The target is formate dehydrogenase subunit delta from Halomonadaceae.

Target sequence: MALQQDEHLVRMVNQIAANLGGGRDEVQAVESIRNHVEKFWARSMKQRLIASLAKDDNELAPLARLATQQLAERQAQKER

Starting antibody Fv, with each chain numbered sequentially: VH: QVQLQQSGPELVRPGVSVKISCKGSGHTSKYSAIHWVRQSHVKSLEWIGVILLFVGLTNYNQRFKGKATMTVDKSSSTAYLELARLTSEDSAIYYCSRQDSSYRRRFRYWGQGTTLTVSS VL: DIMLTQSPLSLPVSLGDQASISCRSSQGLQSSSGIYKLEWYLQKPGQSPKLLIYKLSNRVSGVPDRFSGSGSGTDFILKISRVEAEDLGVYYCFQSLSDPYTFGGGTKLEIK

Here is the predicted structure of the unmutated complex.
Amino acid sequence: MALQQDEHLVRMVNQIAANLGGGRDEVQAVESIRNHVEKFWARSMKQRLIASLAKDDNELAPLARLATQQLAERQAQKER
Amino acid sequence: QVQLQQSGPELVRPGVSVKISCKGSGHTSKYSAIHWVRQSHVKSLEWIGVILLFVGLTNYNQRFKGKATMTVDKSSSTAYLELARLTSEDSAIYYCSRQDSSYRRRFRYWGQGTTLTVSS
Amino acid sequence: DIMLTQSPLSLPVSLGDQASISCRSSQGLQSSSGIYKLEWYLQKPGQSPKLLIYKLSNRVSGVPDRFSGSGSGTDFILKISRVEAEDLGVYYCFQSLSDPYTFGGGTKLEIK
Repeated sequence: MALQQDEHLVRMVNQIAANLGGGRDEVQAVESIRNHVEKFWARSMKQRLIASLAKDDNELAPLARLATQQLAERQAQKER
Repeated sequence: QVQLQQSGPELVRPGVSVKISCKGSGHTSKYSAIHWVRQSHVKSLEWIGVILLFVGLTNYNQRFKGKATMTVDKSSSTAYLELARLTSEDSAIYYCSRQDSSYRRRFRYWGQGTTLTVSS
Repeated sequence: DIMLTQSPLSLPVSLGDQASISCRSSQGLQSSSGIYKLEWYLQKPGQSPKLLIYKLSNRVSGVPDRFSGSGSGTDFILKISRVEAEDLGVYYCFQSLSDPYTFGGGTKLEIK
């Protein structure tokens, strides 16, 4: 069950990336995806998404991956 | 030209701890991950775990929880593997390997290996 | 844990022969998006393992086209169409579909 839920989160952020990434430069697209996740996702969902970077991260679309990596950096800075 | 330089061989008595280093150089993404893999005569290749260099996030093979501790020093691009309460079963060659984050290949670049011998 | 069983354990060949190395997994290795999480490595004596094939059948840049990977479900094969001396060593399959990631036991390609 946990593995299926983590796959679902990856699909969700990939869909967000597909919806927000079109036609813009990469920096703006990645920032939009990251901001959407920061604003609208529960803390536990964000933590599970970030953890996927150390597990099976080859299912993340390129923009979603970059957004998730930035999200992980920002969360690490907040916990200082 | 990515290089991974590991610390030298270790010969130790049972019961002690050792810490192996893996220093990266060359063109690298800050989002790279370092995997640790050991190779023994008995069990061949075993994945120990992975650590993300940029945040220190880890994922361990359950078999090695309590035995292995992975850390990073981001400023020097150096990953560490500490092995506790060593026994002769821990004698092996320990490799670090860097995952290419853009291609998701697990073991793209390898260190030269660090031979650990635990003798009585 | 996903078990990977390689056969044969030792594969003696003459130079120029075709070689086939089998890897069987205890469960399928395809992700929900259809990607096979299977890789092949070669380790020559005294060296670190070297990646040859990823995602079932993709050769790493610089790997000769005499190497090919294939398979489906739980059965996977690495073929070498014309074995050269530089191909000798131990071949390992590897899965990264499920935690913990696991290797096959190895197949030693050696001269008759």

Every structure, gain, loss and tie described here is a computed estimate, not a measurement.

What happens with heavy-chain L52W and N59F plus light-chain K37T? Heavy-chain L52 rests against target L53 and A54, heavy-chain N59 hydrogen-bonds to the A54 backbone, and light-chain K37 forms a salt bridge with target E59.

Result: Predicted binding is much weaker, and no reliable pose emerges. Crowding by the larger rings or loss of the polar contacts could be responsible. The starting design remains the parent sequence.

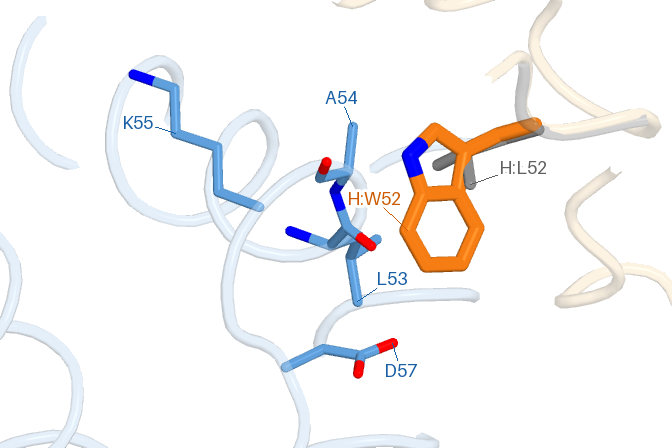
Heavy-chain L52W overlaid on the parent pose near target L53 and A54, with the old side chain gray, the new one orange and target residues blue. Only one of the repeated predictions is pictured each time, with dashes for its possible hydrogen bonds; a bond that most other predictions lack is treated as absent in the text.

How does heavy-chain L52W fare alongside heavy-chain Y31G and F54Y? Y31 lies against target L66, Q69 and E73 and hydrogen-bonds to E73, while F54 contacts target Q69, A72 and E73.

Result: The modelled interface deteriorates sharply, leaving the pose uncertain. Glycine removes a whole ring from this helical patch, though tryptophan at heavy-chain 52 is also a suspect.

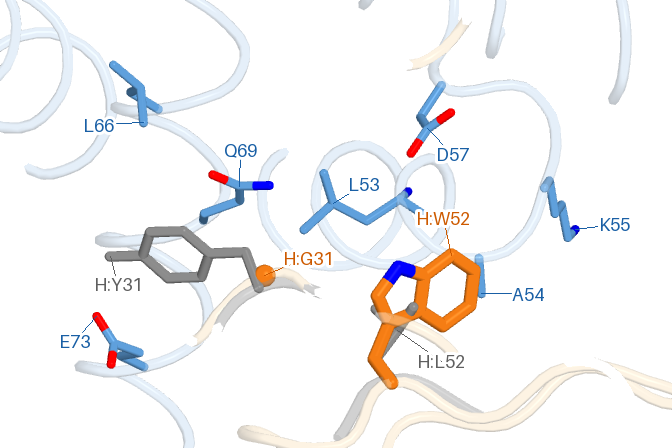
Heavy-chain Y31G and L52W overlaid on the parent pose near target L53, A54, L66, Q69 and E73.

What about heavy-chain L52I and F54D with light-chain Y101M? The heavy-chain pair makes the contacts just described, and Y101 hydrogen-bonds to the backbone of target K55.

Result: Predicted affinity is far lower, with no dependable pose. Aspartate would put a negative charge near target E73, a plausible source of repulsion.

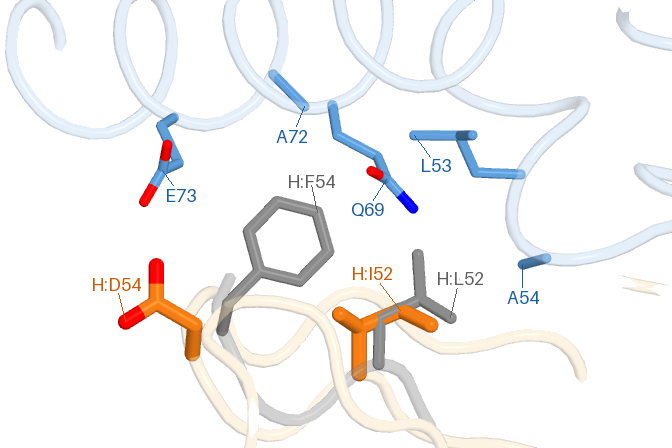
Heavy-chain L52I and F54D overlaid on the parent pose near target L53, A54, Q69, A72 and E73.

Do heavy-chain L52V, L57Y and S102T help or hurt? L52 contacts target L53 and A54, L57 sits against target I50 and A54, and S102 has no stable partner.

Result: The combination is expected to hurt greatly, and the model cannot place the antibody reliably. Tyrosine may fit poorly where leucine meets a small hydrophobic patch.

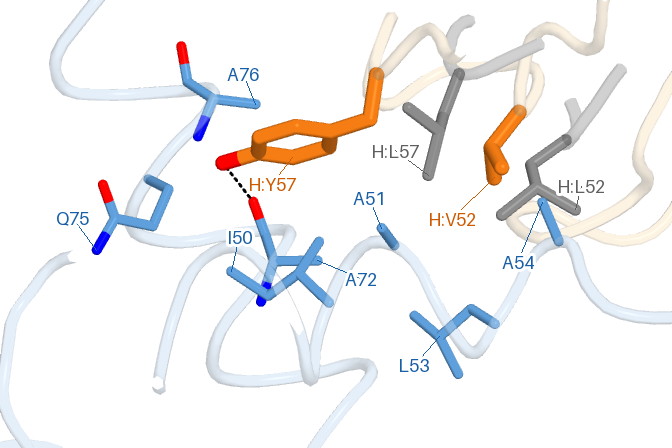
Heavy-chain L57Y and L52V near target I50, A51, L53 and A54.

What follows from heavy-chain K30N and R104T with light-chain S33R? K30 forms a salt bridge with target E73, R104 grazes target D57 and N58, and S33 hydrogen-bonds to target E59.

Result: This variant is computed to be highly unfavorable, and its pose is unresolved. Removing positive heavy-chain charges near acidic target residues may contribute.

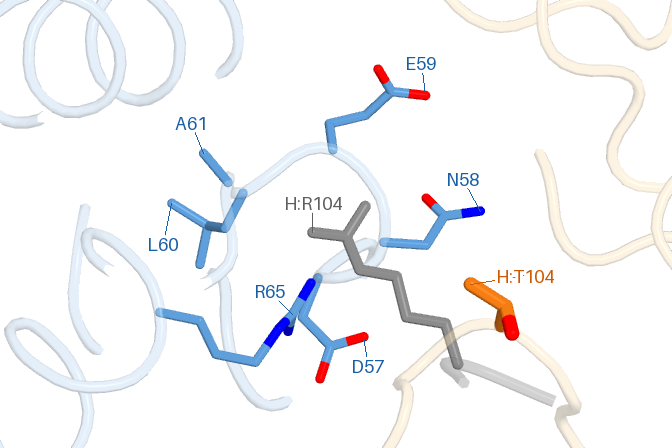
Heavy-chain R104T overlaid on the parent pose near target D57, N58 and E59.

How about heavy-chain Y31S and L57V with light-chain Y101W? These positions meet the target at L66, Q69 and E73, at I50 and A54, and at the K55 backbone, respectively.

Result: Predicted binding is far weaker, again without a trustworthy pose. The shorter heavy-chain side chains may no longer reach the target helices.

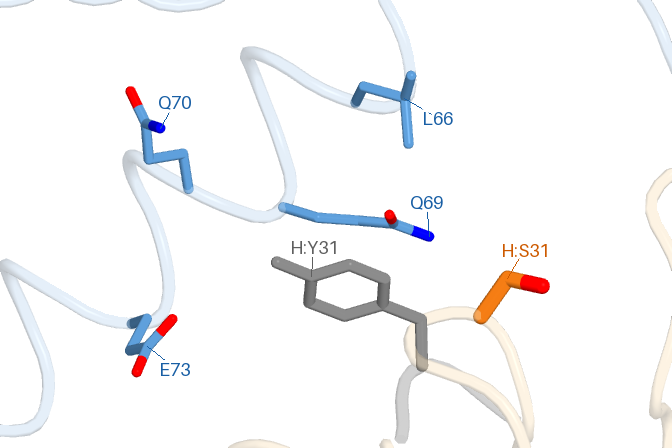
Heavy-chain Y31S near target L66, Q69 and E73.

What do heavy-chain A33N and V55I with light-chain L97Y do? A33 makes no lasting contact, V55 touches target A72, and L97 brushes target D56.

Result: The modelled interface improves, and this becomes the parent sequence. Heavy-chain N33 hydrogen-bonds to the target L53 backbone, heavy-chain I55 keeps the A72 contact, and light-chain Y97 skims target L3. The new hydrogen bond is a plausible reason, although no change is tested alone.

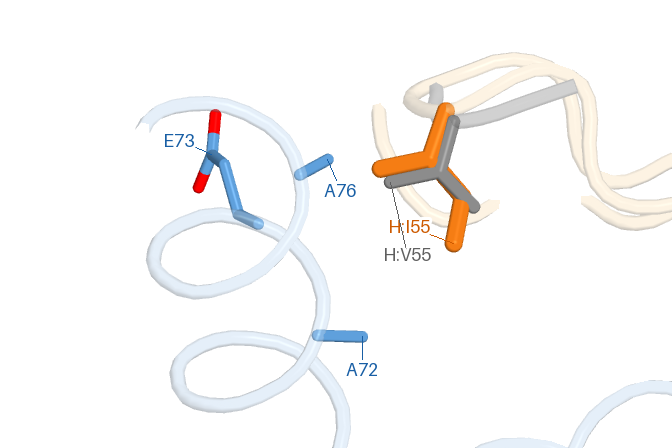
Heavy-chain V55I near target A72, E73 and A76.

Where does heavy-chain L52V lead with light-chain S32L and L56A? L52 contacts target L53 and A54, S32 hydrogen-bonds to target E7, and L56 has no regular partner.

Result: Predicted affinity is lower, so the parent sequence stays. Heavy-chain V52 keeps both contacts, while light-chain L32 trades the hydrogen bond for packing against target E7 and R11. Heavy-chain Y31 loses target L66. These shifts do not clearly explain the decline.

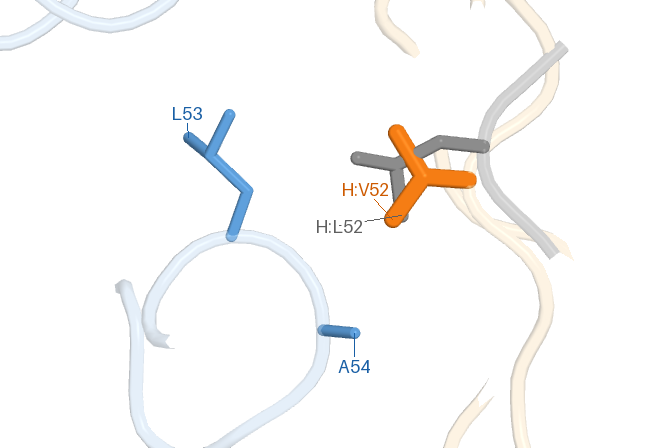
Heavy-chain L52V beside target L53 and A54.

What is the effect of heavy-chain R106N with light-chain S33D and K55D? R106 lightly touches target D56, D57 and N58, S33 hydrogen-bonds to target E59, and light-chain K55 has no consistent contact.

Result: The modelled interface deteriorates severely. Light-chain D33 sits close to the like-charged target E59, neither other new residue finds a partner, and heavy-chain N33 loses its hydrogen bond. Every change makes the antibody more negative, which probably suits this acidic loop poorly.

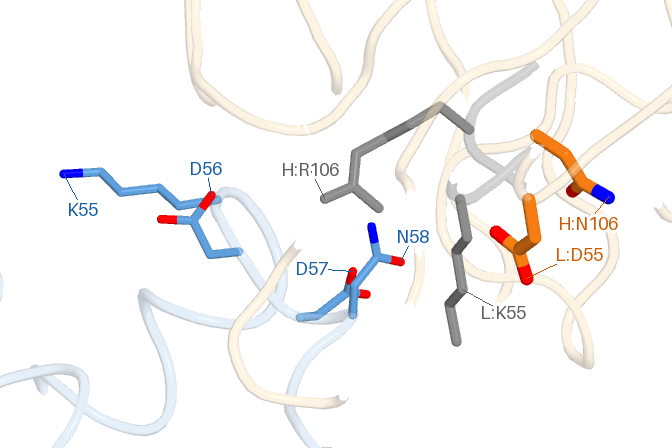
Heavy-chain R106N and light-chain K55D near target K55, D56, D57 and N58.

How does light-chain S32L behave with heavy-chain Q99L and light-chain S96N? S32 hydrogen-bonds to target E7, and the other two have no steady contacts.

Result: Predicted binding is stronger, and all three changes enter the parent sequence. Light-chain L32 lies against target E7 and hydrogen-bonds to it through its own backbone. Target D56 gains packing from heavy-chain L99 and H35, a hydrogen bond from light-chain N96 and a salt bridge from heavy-chain R108. Enclosing that aspartate with polar partners likely outweighs the contacts heavy-chain L57 and N59 lose at target A54.

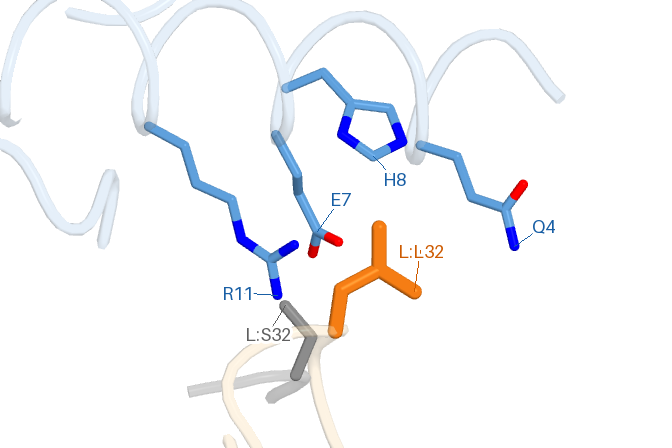
Light-chain S32L near target Q4, E7, H8 and R11.

What comes of heavy-chain V50Y with light-chain E39R and F94Y? V50 touches target A54, E39 sits near the like-charged target D56, and F94 just reaches D56.

Result: These changes are expected to hurt badly. Light-chain R39 forms salt bridges with target D56 and D57, and heavy-chain Y50 still meets A54, but heavy-chain H35 loses its hold on D56. Larger side chains may disrupt the pocket despite the attractive charges.

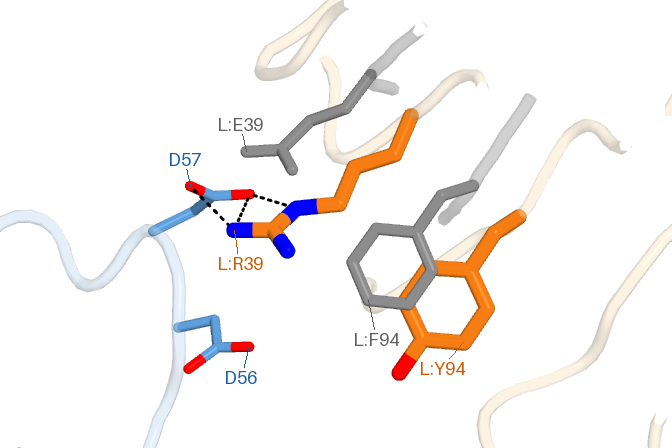
Light-chain E39R and F94Y near target D56 and D57.

What if heavy-chain Y31W and L52V join light-chain Y101V? Y31 contacts target Q69 and hydrogen-bonds to E73, L52 meets target L53 and A54, and Y101 lies against target D56, hydrogen-bonding to its backbone.

Result: The variant is computed to be favorable and becomes the parent sequence. Heavy-chain W31 keeps Q69, heavy-chain V52 keeps A54, and light-chain V101 grazes target K55. Heavy-chain N33 gains hydrogen bonds to target D56 and the A54 backbone, while heavy-chain K30 loses its salt bridge. Smaller side chains may let the target loop settle, but the preceding variant gains the same N33 bonds, so those alone cannot explain the outcome.

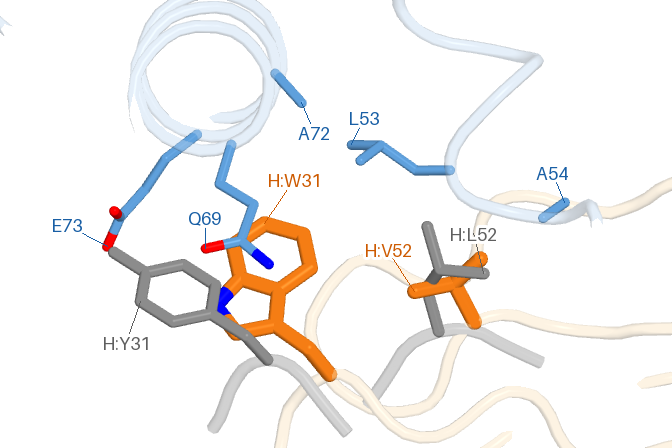
Heavy-chain Y31W and L52V near target L53, A54, Q69, A72 and E73.

How do heavy-chain L57A and light-chain L32P and K55T compare? L57 covers target I50 and A51, L32 contacts target E7 and R11 with a backbone hydrogen bond to E7, and light-chain K55 touches target D57.

Result: Predicted affinity is much lower. The alanine and threonine lose contact with the target. Proline still touches E7 but misses R11 and has no backbone NH to donate. Losses at several separate sites probably add up.

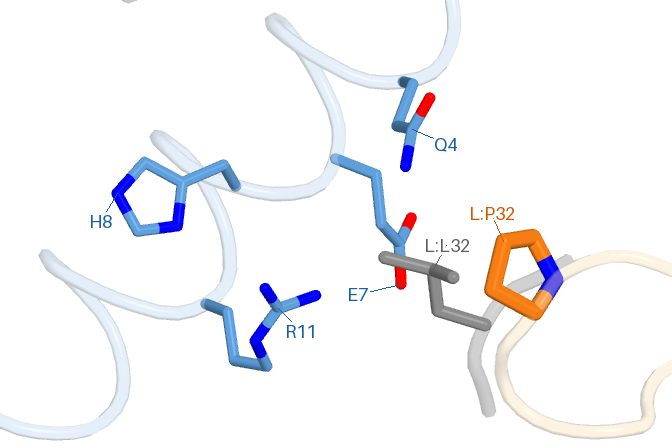
Light-chain L32P near target Q4, E7, H8 and R11.

What happens with light-chain Y97F, S98D and D99K? Y97 rests on target L3, S98 brushes target L3 and K55, and D99 forms a salt bridge with that lysine.

Result: The modelled interface deteriorates. Light-chain F97 and D98 both contact L3, but K99 finds no partner and light-chain N96 loses hydrogen bonds to target K55 and D56. The charge reversal beside target K55 is a likely contributor.

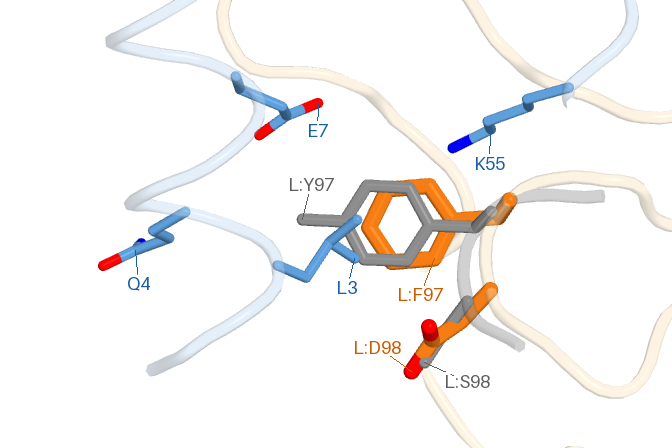
Light-chain Y97F and S98D near target L3, Q4, E7 and K55.

And light-chain S31M, Y97L and S98G? S31 hydrogen-bonds to target E59, while Y97 and S98 sit by target L3 and K55 as before.

Result: Predicted binding is about the same, and the parent sequence is kept. Light-chain M31 packs against target E7 and E59, L97 only skims L3 and K55, and the G98 backbone hydrogen-bonds to target K55. Light-chain K55 gains a salt bridge to E59 as light-chain D99 loses its own, so gains and losses may cancel.

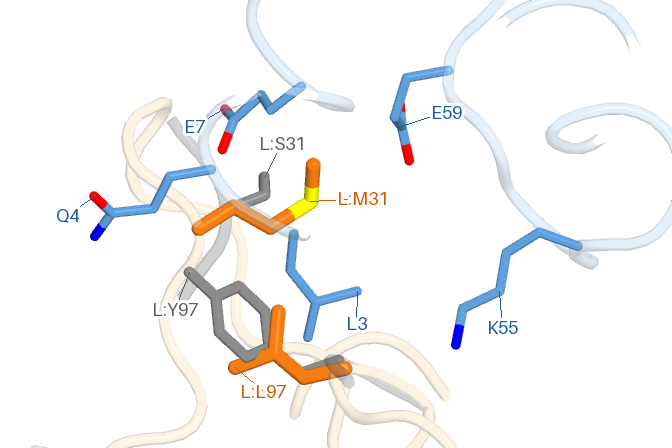
Light-chain S31M and Y97L near target L3, E7, K55 and E59.

What do light-chain L32D, K55R and D99Y bring? L32 contacts target E7 and R11, light-chain K55 touches target D57, and D99 pairs with target K55.

Result: They are computed to be unfavorable. Light-chain D32 and R55 form salt bridges with target R11 and D57, respectively, and light-chain Y99 hydrogen-bonds to the target backbone at A54 and K55. However, D32 also sits near the negative E7, and the salt bridge to target K55 is gone, which may outweigh the gains.

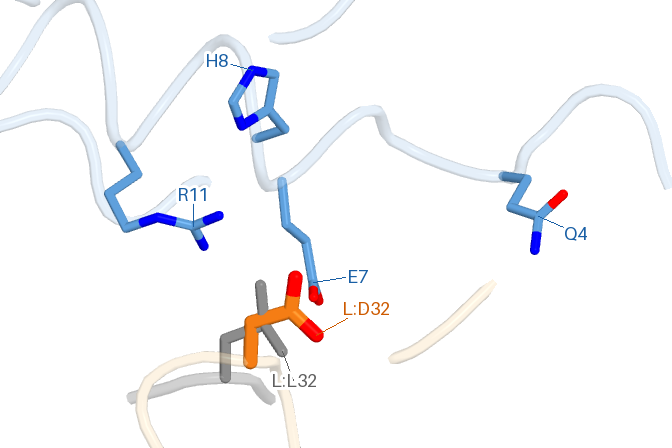
Light-chain L32D near target Q4, E7, H8 and R11.

The best design carries heavy-chain Y31W, A33N, L52V, V55I and Q99L with light-chain S32L, S96N, L97Y and Y101V. Its predicted binding is far stronger than the starting design's, and its modelled interface is confident.

Final sequence: VH: QVQLQQSGPELVRPGVSVKISCKGSGHTSKWSNIHWVRQSHVKSLEWIGVIVLFIGLTNYNQRFKGKATMTVDKSSSTAYLELARLTSEDSAIYYCSRLDSSYRRRFRYWGQGTTLTVSS VL: DIMLTQSPLSLPVSLGDQASISCRSSQGLQSLSGIYKLEWYLQKPGQSPKLLIYKLSNRVSGVPDRFSGSGSGTDFILKISRVEAEDLGVYYCFQNYSDPVTFGGGTKLEIK

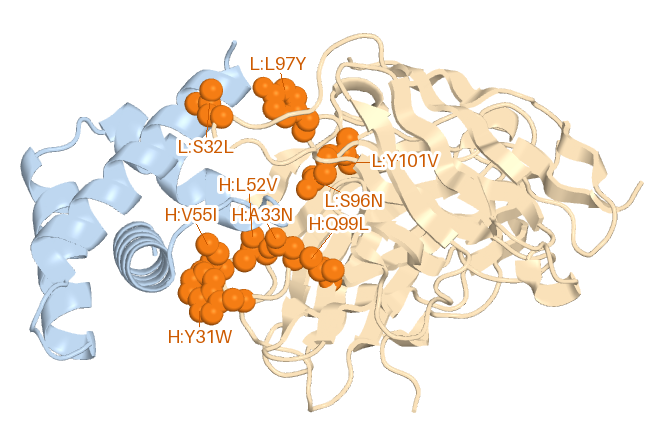
The final complex, with the target pale blue, the antibody pale orange and the changed side chains as orange spheres.

What does this target want? Although the changes always come in groups, the predictions favor a binder centered on the target loop from K55 to E59. Target D56 is enclosed by hydrogen-bonding heavy-chain N33 and H35, hydrophobic L99 and positive R108, with light-chain N96 holding the loop's backbone. Target D57 pairs with heavy-chain R106, target E59 with light-chain K37, S31 and S33, and target K55 with light-chain D99.

Around this loop, the predictions favor heavy-chain aromatics at 31 and 54 against target Q69 and E73, a compact aliphatic residue at heavy-chain 52, and leucines at heavy-chain 57 and light-chain 32. They disfavor variants that add negative charge beside target E7, E59 or E73, crowd the region around target A54 and D56, or shorten heavy-chain 31 or 57. Extra salt bridges do not ensure a predicted gain when the existing network is disturbed.